Client: A loop phenylalanine stands out at this site on my target, a putative DNA-binding protein of the MmcQ/YjbR family from Lactobacillaceae.

The target is: MHRQELIDLVKLTTHSFEDYPFNTAHRQDKIIWTVMRRVTNQKIIALIFEKNDALMIDLKLTPDHGEIMRQRQGVYPGYHMNKTHWNNIIVNDTDLSKTELINMIKESDRLTS

My starting nanobody is: QVQLQESGGGLVQAGDSLRLSCTTSGSIFKDSSMGWFRQAPGEEREFGASIDFDDDTEYADSVKGRFTISRDNAKNTVYLQMNSLKAEDTAVYYCAAGYLYAGRDLAKYDYWGQGTQVTVSS

Predicted starting complex, target first:
């Protein structure tokens, strides 16, 4: 799955738009962050980025659900996010199905509403 | 850039309350962690409280239950409500900002205010 396909998947699953608040000339961070924001309240539903040539997404889950999902290959505590609620998925190195990923995106949408 | 300005410090008696404010200039406030750190003379700067962009909060054990951090995105302002103040709370209080999640990690805060003095007399 390529970066644009993941962005489009989040848009198809949620009512969201992509934003790039951290890519200004004043940032020193080399990571390009795509921030997926809910249209109605502009809260962050997901963060999409590439690190070490791996495509990643940060998603919010309940703490108990996040603990279960972190037992799966390619699912880790959130990167640059609160680790109690946020989880990092290495999209091209996980044993998650596409349906499981979609359900996690839907949960992140509900929890950030 | 980002500029941070603290206010609300002062001299109070033990048991009193104070509310600190920190106003942020610049566009990053809603996507930032805001933190309050404090430094007594001759000591290292220590974590007090933080609130991230998602409104999740953390507190140092020494202030938990007495201090409350909050934010008002419409005003680009973060607050620290300090109740039941003790002499050991005497310090310069610094507001700080970092991108996304910063928590207790002082190294993740890129922008700092100049500090406001809080003095608690017994």
């Amino acid at each position: 799955m390529h970066r644009q396909e993941l962005i489009d998947l989040v848009k198809l699953t949620t009512h969201s738009f992509e934003d790039y608040p951290f890519n200004t000339a004043h940032r020193q961070d080399k990571i390009i962050w795509t921030v997926m924001r809910r249209v109605t309240n502009q809260k962050i539903i997901a963060l999409i980025f590439e690190k070490n040539d791996a495509l990643m997404i940060d998603l919010k889950l309940t703490p108990d659900h996040g603990e279960i999902m972190r037992q799966r290959q390619g699912v880790y505590p959130g990167y640059h996010m609160n680790k109690t609620h946020w989880n990092n998925i290495i999209v091209n190195d996980t044993d998650l199905s596409k349906t499981e990923l979609i359900n996690m995106i839907k949960e992140s949408d509900r929890l950030t509403s | 850039q980002v500029q941070l300005q603290e206010s609300g410090g002062g001299l109070v008696q033990a048991g009193d309350s104070l509310r600190l404010s920190c106003t942020t200039s610049g566009s990053i406030f809603k996507d930032s962690s805001m933190g309050w750190f404090r430094q007594a003379p001759g000591e290292e700067r220590e974590f007090g409280a933080s609130i991230d962009f998602d409104d999740d909060t953390e507190y140092a054990d020494s202030v938990k239950g007495r201090f409350t951090i909050s934010r008002d995105n419409a005003k680009n302002t973060v607050y620290l409500q300090m109740n039941s103040l003790k002499a050991e709370d005497t310090a310069v209080y610094y507001c700080a900002a970092g991108y996304l999640y910063a928590g207790r990690d002082l190294a993740k805060y890129d922008y700092w205010g100049q500090g406001t003095q809080v003095t608690v007399s017994s």

Consultant: That is the target's F22, which meets the nanobody's D31, Y99 and L100, numbering sequentially rather than by an antibody scheme. Every structure and outcome here comes from a computer model, with nothing measured at the bench.

Client: What does L100F do in CDR3?

Consultant: It makes binding more likely, by the model. Leucine sits against the target's F22, W33, L47 and M81; phenylalanine also reaches V35, I44 and H80. Filling this hydrophobic pocket seems to outweigh the binder's D54 losing its bonds to target K60 and W86. This variant becomes the current lead.

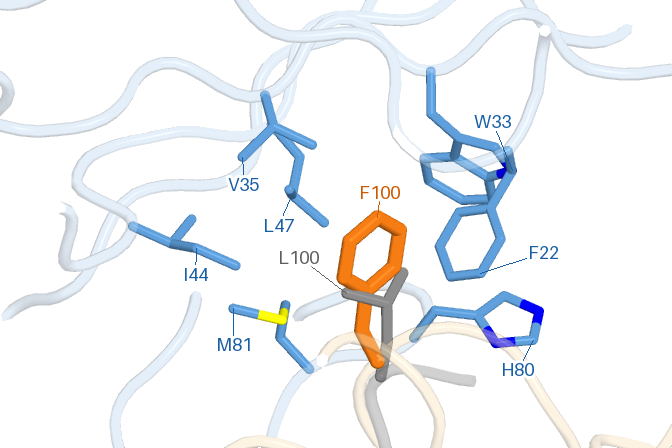
L100F, with the old side chain gray, the new one orange, and target residues including F22, W33 and M81 blue. Throughout, dashed lines are the polar contacts of just the one model drawn; only those that persist from model to model count as bonds in the text.

Client: And adding K30L with Y111N?

Consultant: The model finds that variant far less likely to bind. In CDR1, K30L removes a positive charge near the target's R37, but in CDR3, Y111N gives up a hydrogen bond to target D29. Neither replacement makes a lasting contact, and either could be responsible.

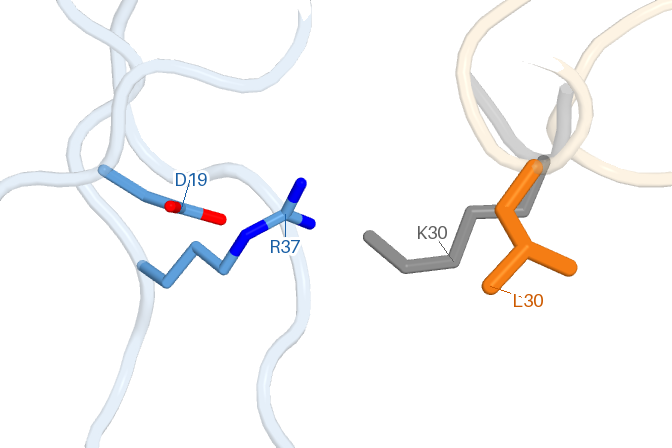
K30L beside target D19 and R37.

Client: What about Y99N with F100Y?

Consultant: Predicted binding becomes much less likely. The model cannot place the nanobody reliably, so there are no new contacts to read. Burying a hydroxyl in the pocket may be costly, as may losing Y99's packing on target F22, W33 and H80.

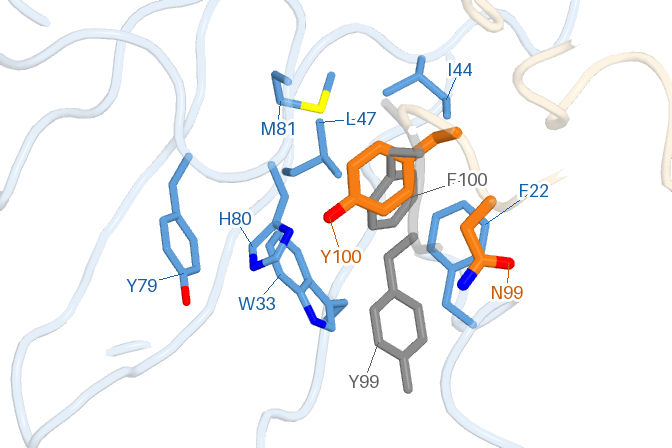
Y99N and F100Y among target F22, W33, H80 and M81.

Client: Suppose the mutations are Y99F and Y101F?

Consultant: That pair is far less likely to bind, by the model. Position 99 loses its hydrogen bonds to the target's D29 and H80 and lies against F22 and R27. The binder's F101 keeps the tyrosine's contacts, so I suspect position 99.

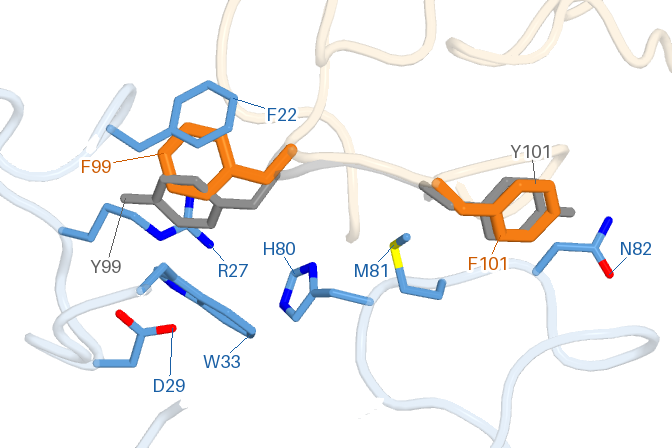
Y99F and Y101F with target F22, R27, D29 and H80.

Client: How does D31L fare with Y101F?

Consultant: Its modelled chance of binding falls sharply, and no dependable arrangement emerges. In the current lead, CDR1's D31 forms a salt bridge with target R37. Leucine cannot, which offers a plausible but unisolated cause.

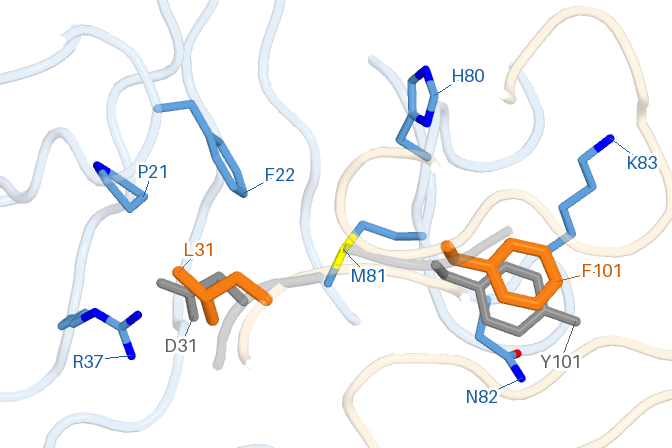
D31L and Y101F with target F22, R37 and H80.

Client: And Y99F together with F100Y?

Consultant: Binding is much less likely, says the model, which settles on no trustworthy complex. The pair removes a hydroxyl from the residue bonding to target D29 and adds one in a greasy pocket. Either might hurt.

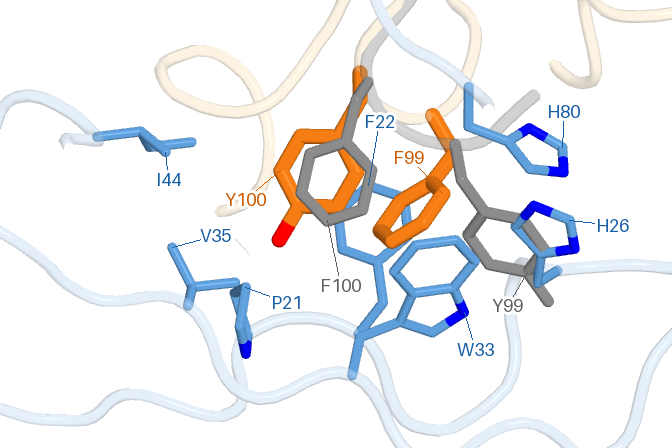
Y99F and F100Y near target F22, W33 and V35.

Client: What happens with S27G and Y99N?

Consultant: The prediction puts it far below the current lead in likelihood of binding. CDR1's S27 only grazes the target, and glycine loses that touch. The binder's N99 keeps target F22 but lets go of W33, D29 and H80, probably the greater loss.

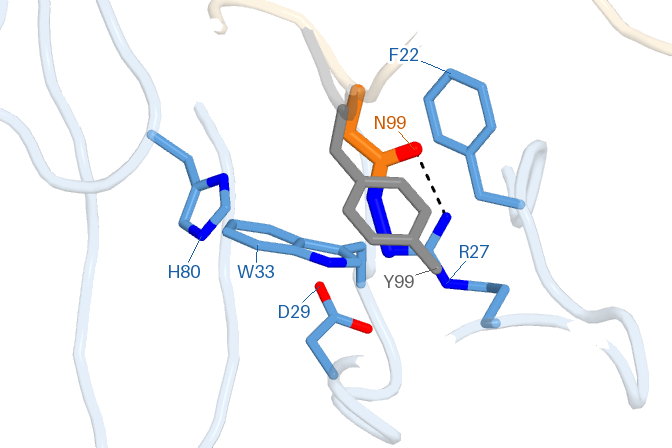
Y99N with target F22, D29, W33 and H80.

Client: What about F53A alone, in CDR2?

Consultant: The nanobody is far less likely to bind, by the model. Its F53 rests on the target's I44 and M81, which alanine is too short to reach. As a single mutation, this suggests that the hydrophobic patch matters greatly.

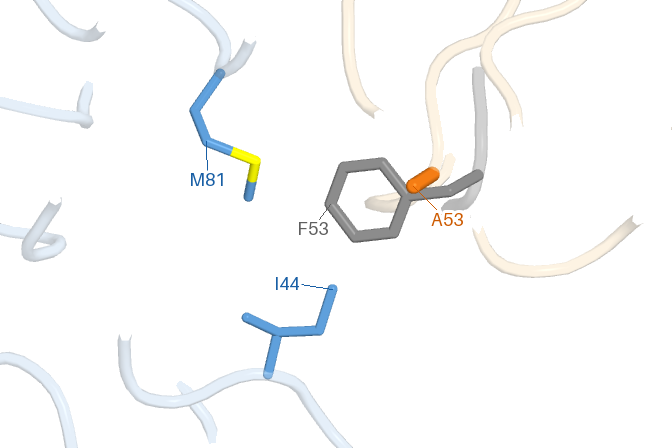
F53A beside target I44 and M81.

Client: And F53M with Y101F?

Consultant: The computed likelihood of binding drops steeply. Methionine keeps target I44 but misses M81, perhaps for lack of a broad ring. The binder's F101 retains its backbone bond to target H80 but leaves N82, so both mutations may contribute.

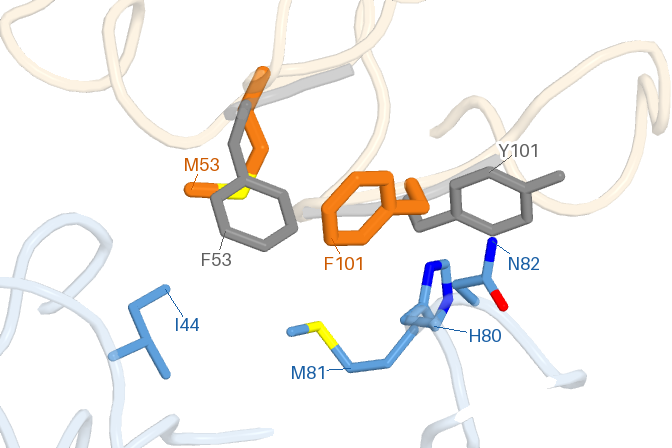
F53M and Y101F with target I44, H80, M81 and N82.

Client: How do Y99K and Y101S turn out?

Consultant: This variant is more likely to bind, by the model, and becomes the current lead. Lysine turns the hydrogen bond with target D29 into a salt bridge while still lying along F22 and W33. Serine keeps the backbone bond to target H80, which needs no ring. The charge pair may explain the gain, but the mutations come together.

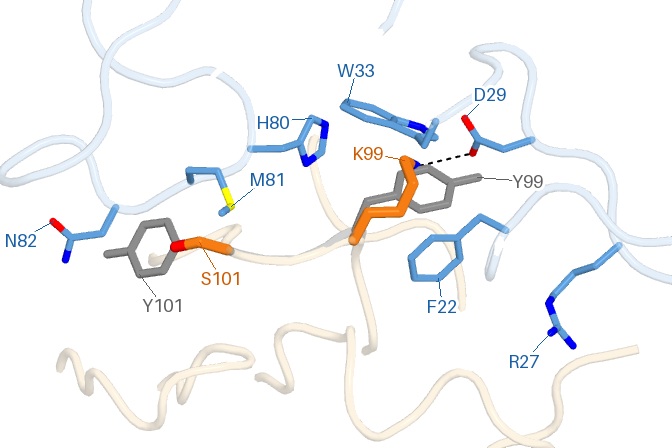
Y99K and Y101S with target F22, D29, W33 and H80.

Client: From there, what do D31T and K99R do?

Consultant: They leave binding far less likely in the prediction. Threonine trades the salt bridge with target R37 for a hydrogen bond. Arginine still pairs with target D29, but loses W33 and H80 and approaches the positive R27. Either change could be costly.

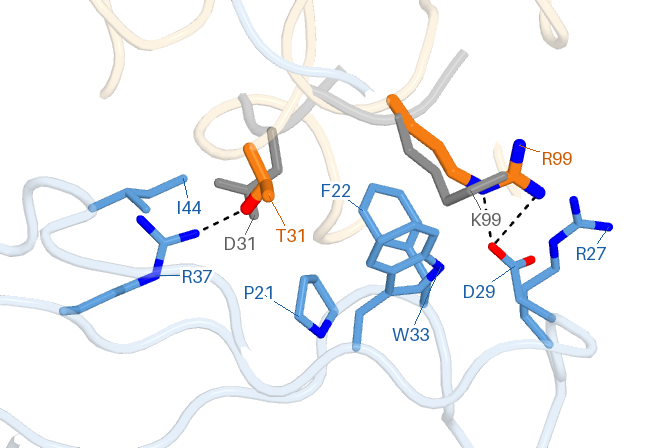
D31T and K99R with target R27, D29, W33 and R37.

Client: What of I28L with F100I?

Consultant: The model rates it much less likely to bind. In CDR1, L28 keeps target F22 and swaps R27 for P21. The smaller, branched I100 loses target W33, V35, I44 and H80, and the neighbouring K99 loses its packing too. An underfilled pocket seems the likeliest cause.

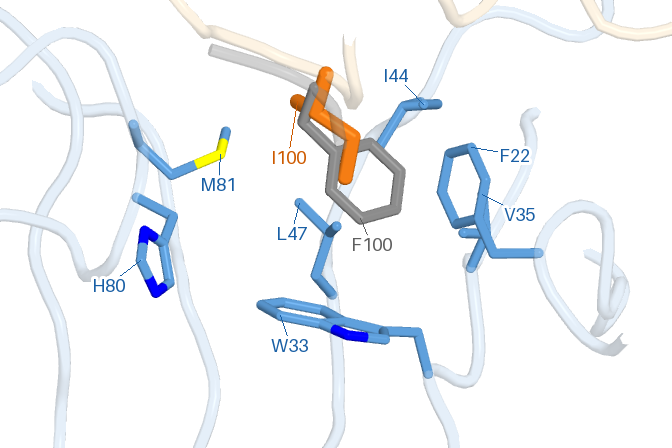
F100I among target F22, W33, L47 and M81.

Client: And D54E with D56I, in CDR2?

Consultant: Binding becomes more likely, by the model, so both join the current lead. The longer glutamate keeps the salt bridge to target K60 and adds a hydrogen bond and packing with W86, which the binder's F53 now touches too. Isoleucine merely brushes target N82, where aspartate makes a hydrogen bond. The contacts point to E54, though no variant isolates it.

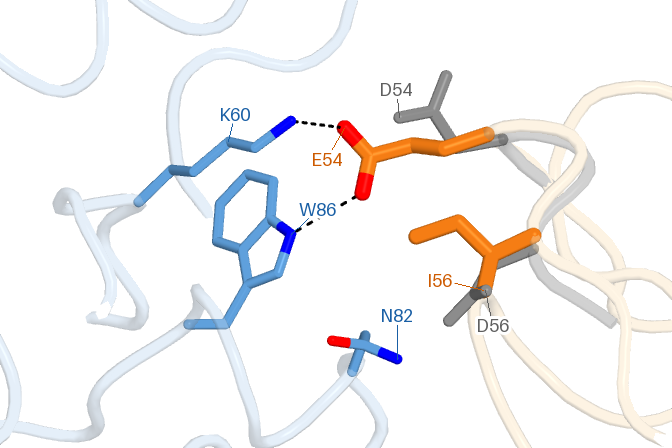
D54E and D56I with target K60, N82 and W86.

Client: What comes of S27R and F53D?

Consultant: That variant is predicted to be less likely to bind. The new arginine gains a salt bridge with target D19, but aspartate only skims the target's I44 and M81 and loses W86. A charge on that hydrophobic patch probably costs more than the bridge returns.

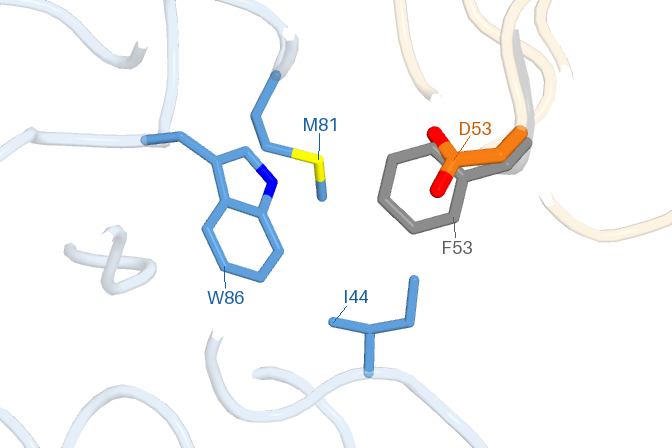
F53D beside target I44, M81 and W86.

Client: How about F100M alone?

Consultant: It lowers the modelled likelihood of binding. Methionine holds the target's F22, I44 and M81 but loses W33, V35, L47 and H80. A flexible hydrophobic chain apparently fills this pocket less well than a ring.

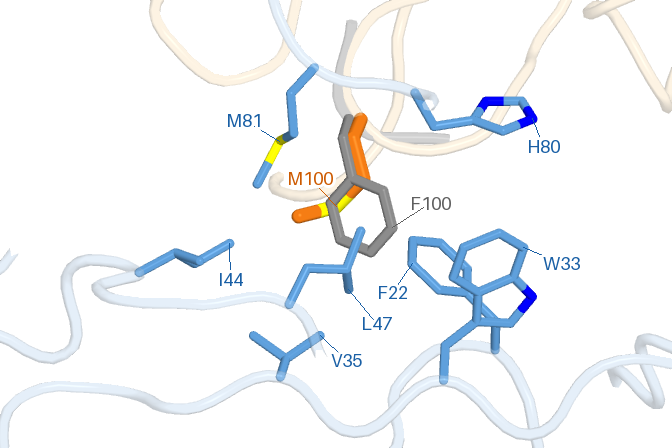
F100M among target F22, W33, I44 and M81.

Client: And G26E with F53L?

Consultant: By the model, binding is far less likely. Position 26 in CDR1 has no stable contact either way. Leucine scarcely reaches target I44 and loses M81 and W86, while the binder's E54 also stops packing against W86. The missing ring is the probable reason.

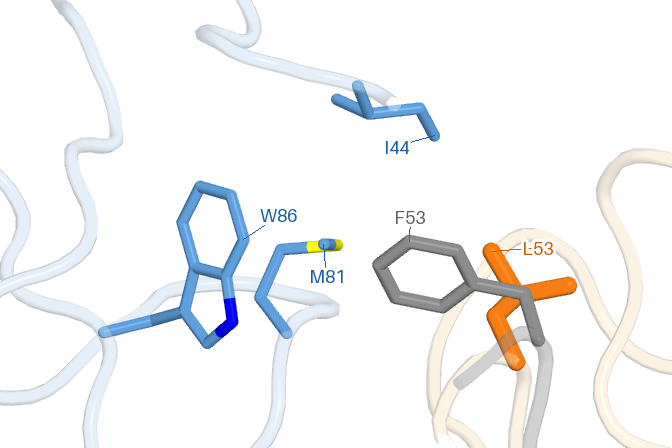
F53L beside target I44, M81 and W86.

Client: Which design comes out best overall?

Consultant: The one carrying D54E, D56I, Y99K, L100F and Y101S, which the model finds far more likely to bind than the start.

Its sequence is: QVQLQESGGGLVQAGDSLRLSCTTSGSIFKDSSMGWFRQAPGEEREFGASIDFEDITEYADSVKGRFTISRDNAKNTVYLQMNSLKAEDTAVYYCAAGKFSAGRDLAKYDYWGQGTQVTVSS

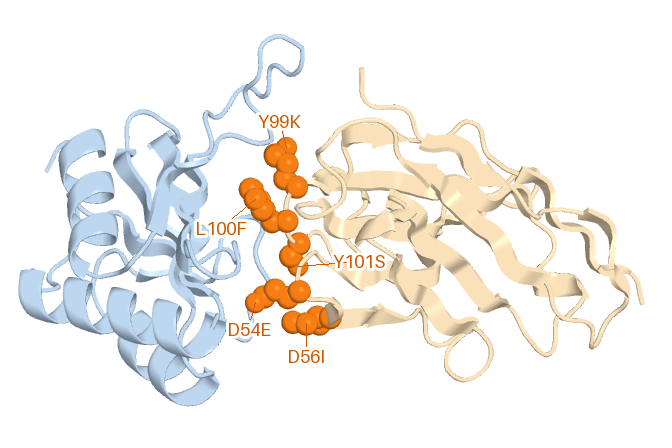
The final complex, with the target pale blue, the binder pale orange and the mutated side chains as orange spheres.

Client: So what does this target want from a binder?

Consultant: The predictions favor two phenylalanines, each supported by single mutations. The binder's F100 fills the pocket lined by target F22, W33, V35, I44, L47, H80 and M81, and its F53 covers target I44, M81 and W86.

Around them, the predictions favor complementary charges, though this evidence comes from paired mutations: D31 facing target R37, E54 facing target K60 and reaching W86, and K99 facing target D29. Binder position 101 holds target H80 through its backbone, and serine serves there alongside K99.

They disfavor smaller or nonaromatic side chains at 53 and 100. Tyrosine at 100, an uncharged residue at 31, and a residue at 99 that abandons target D29 or brings positive charge near target R27 also look worth avoiding, although each appears only alongside another mutation.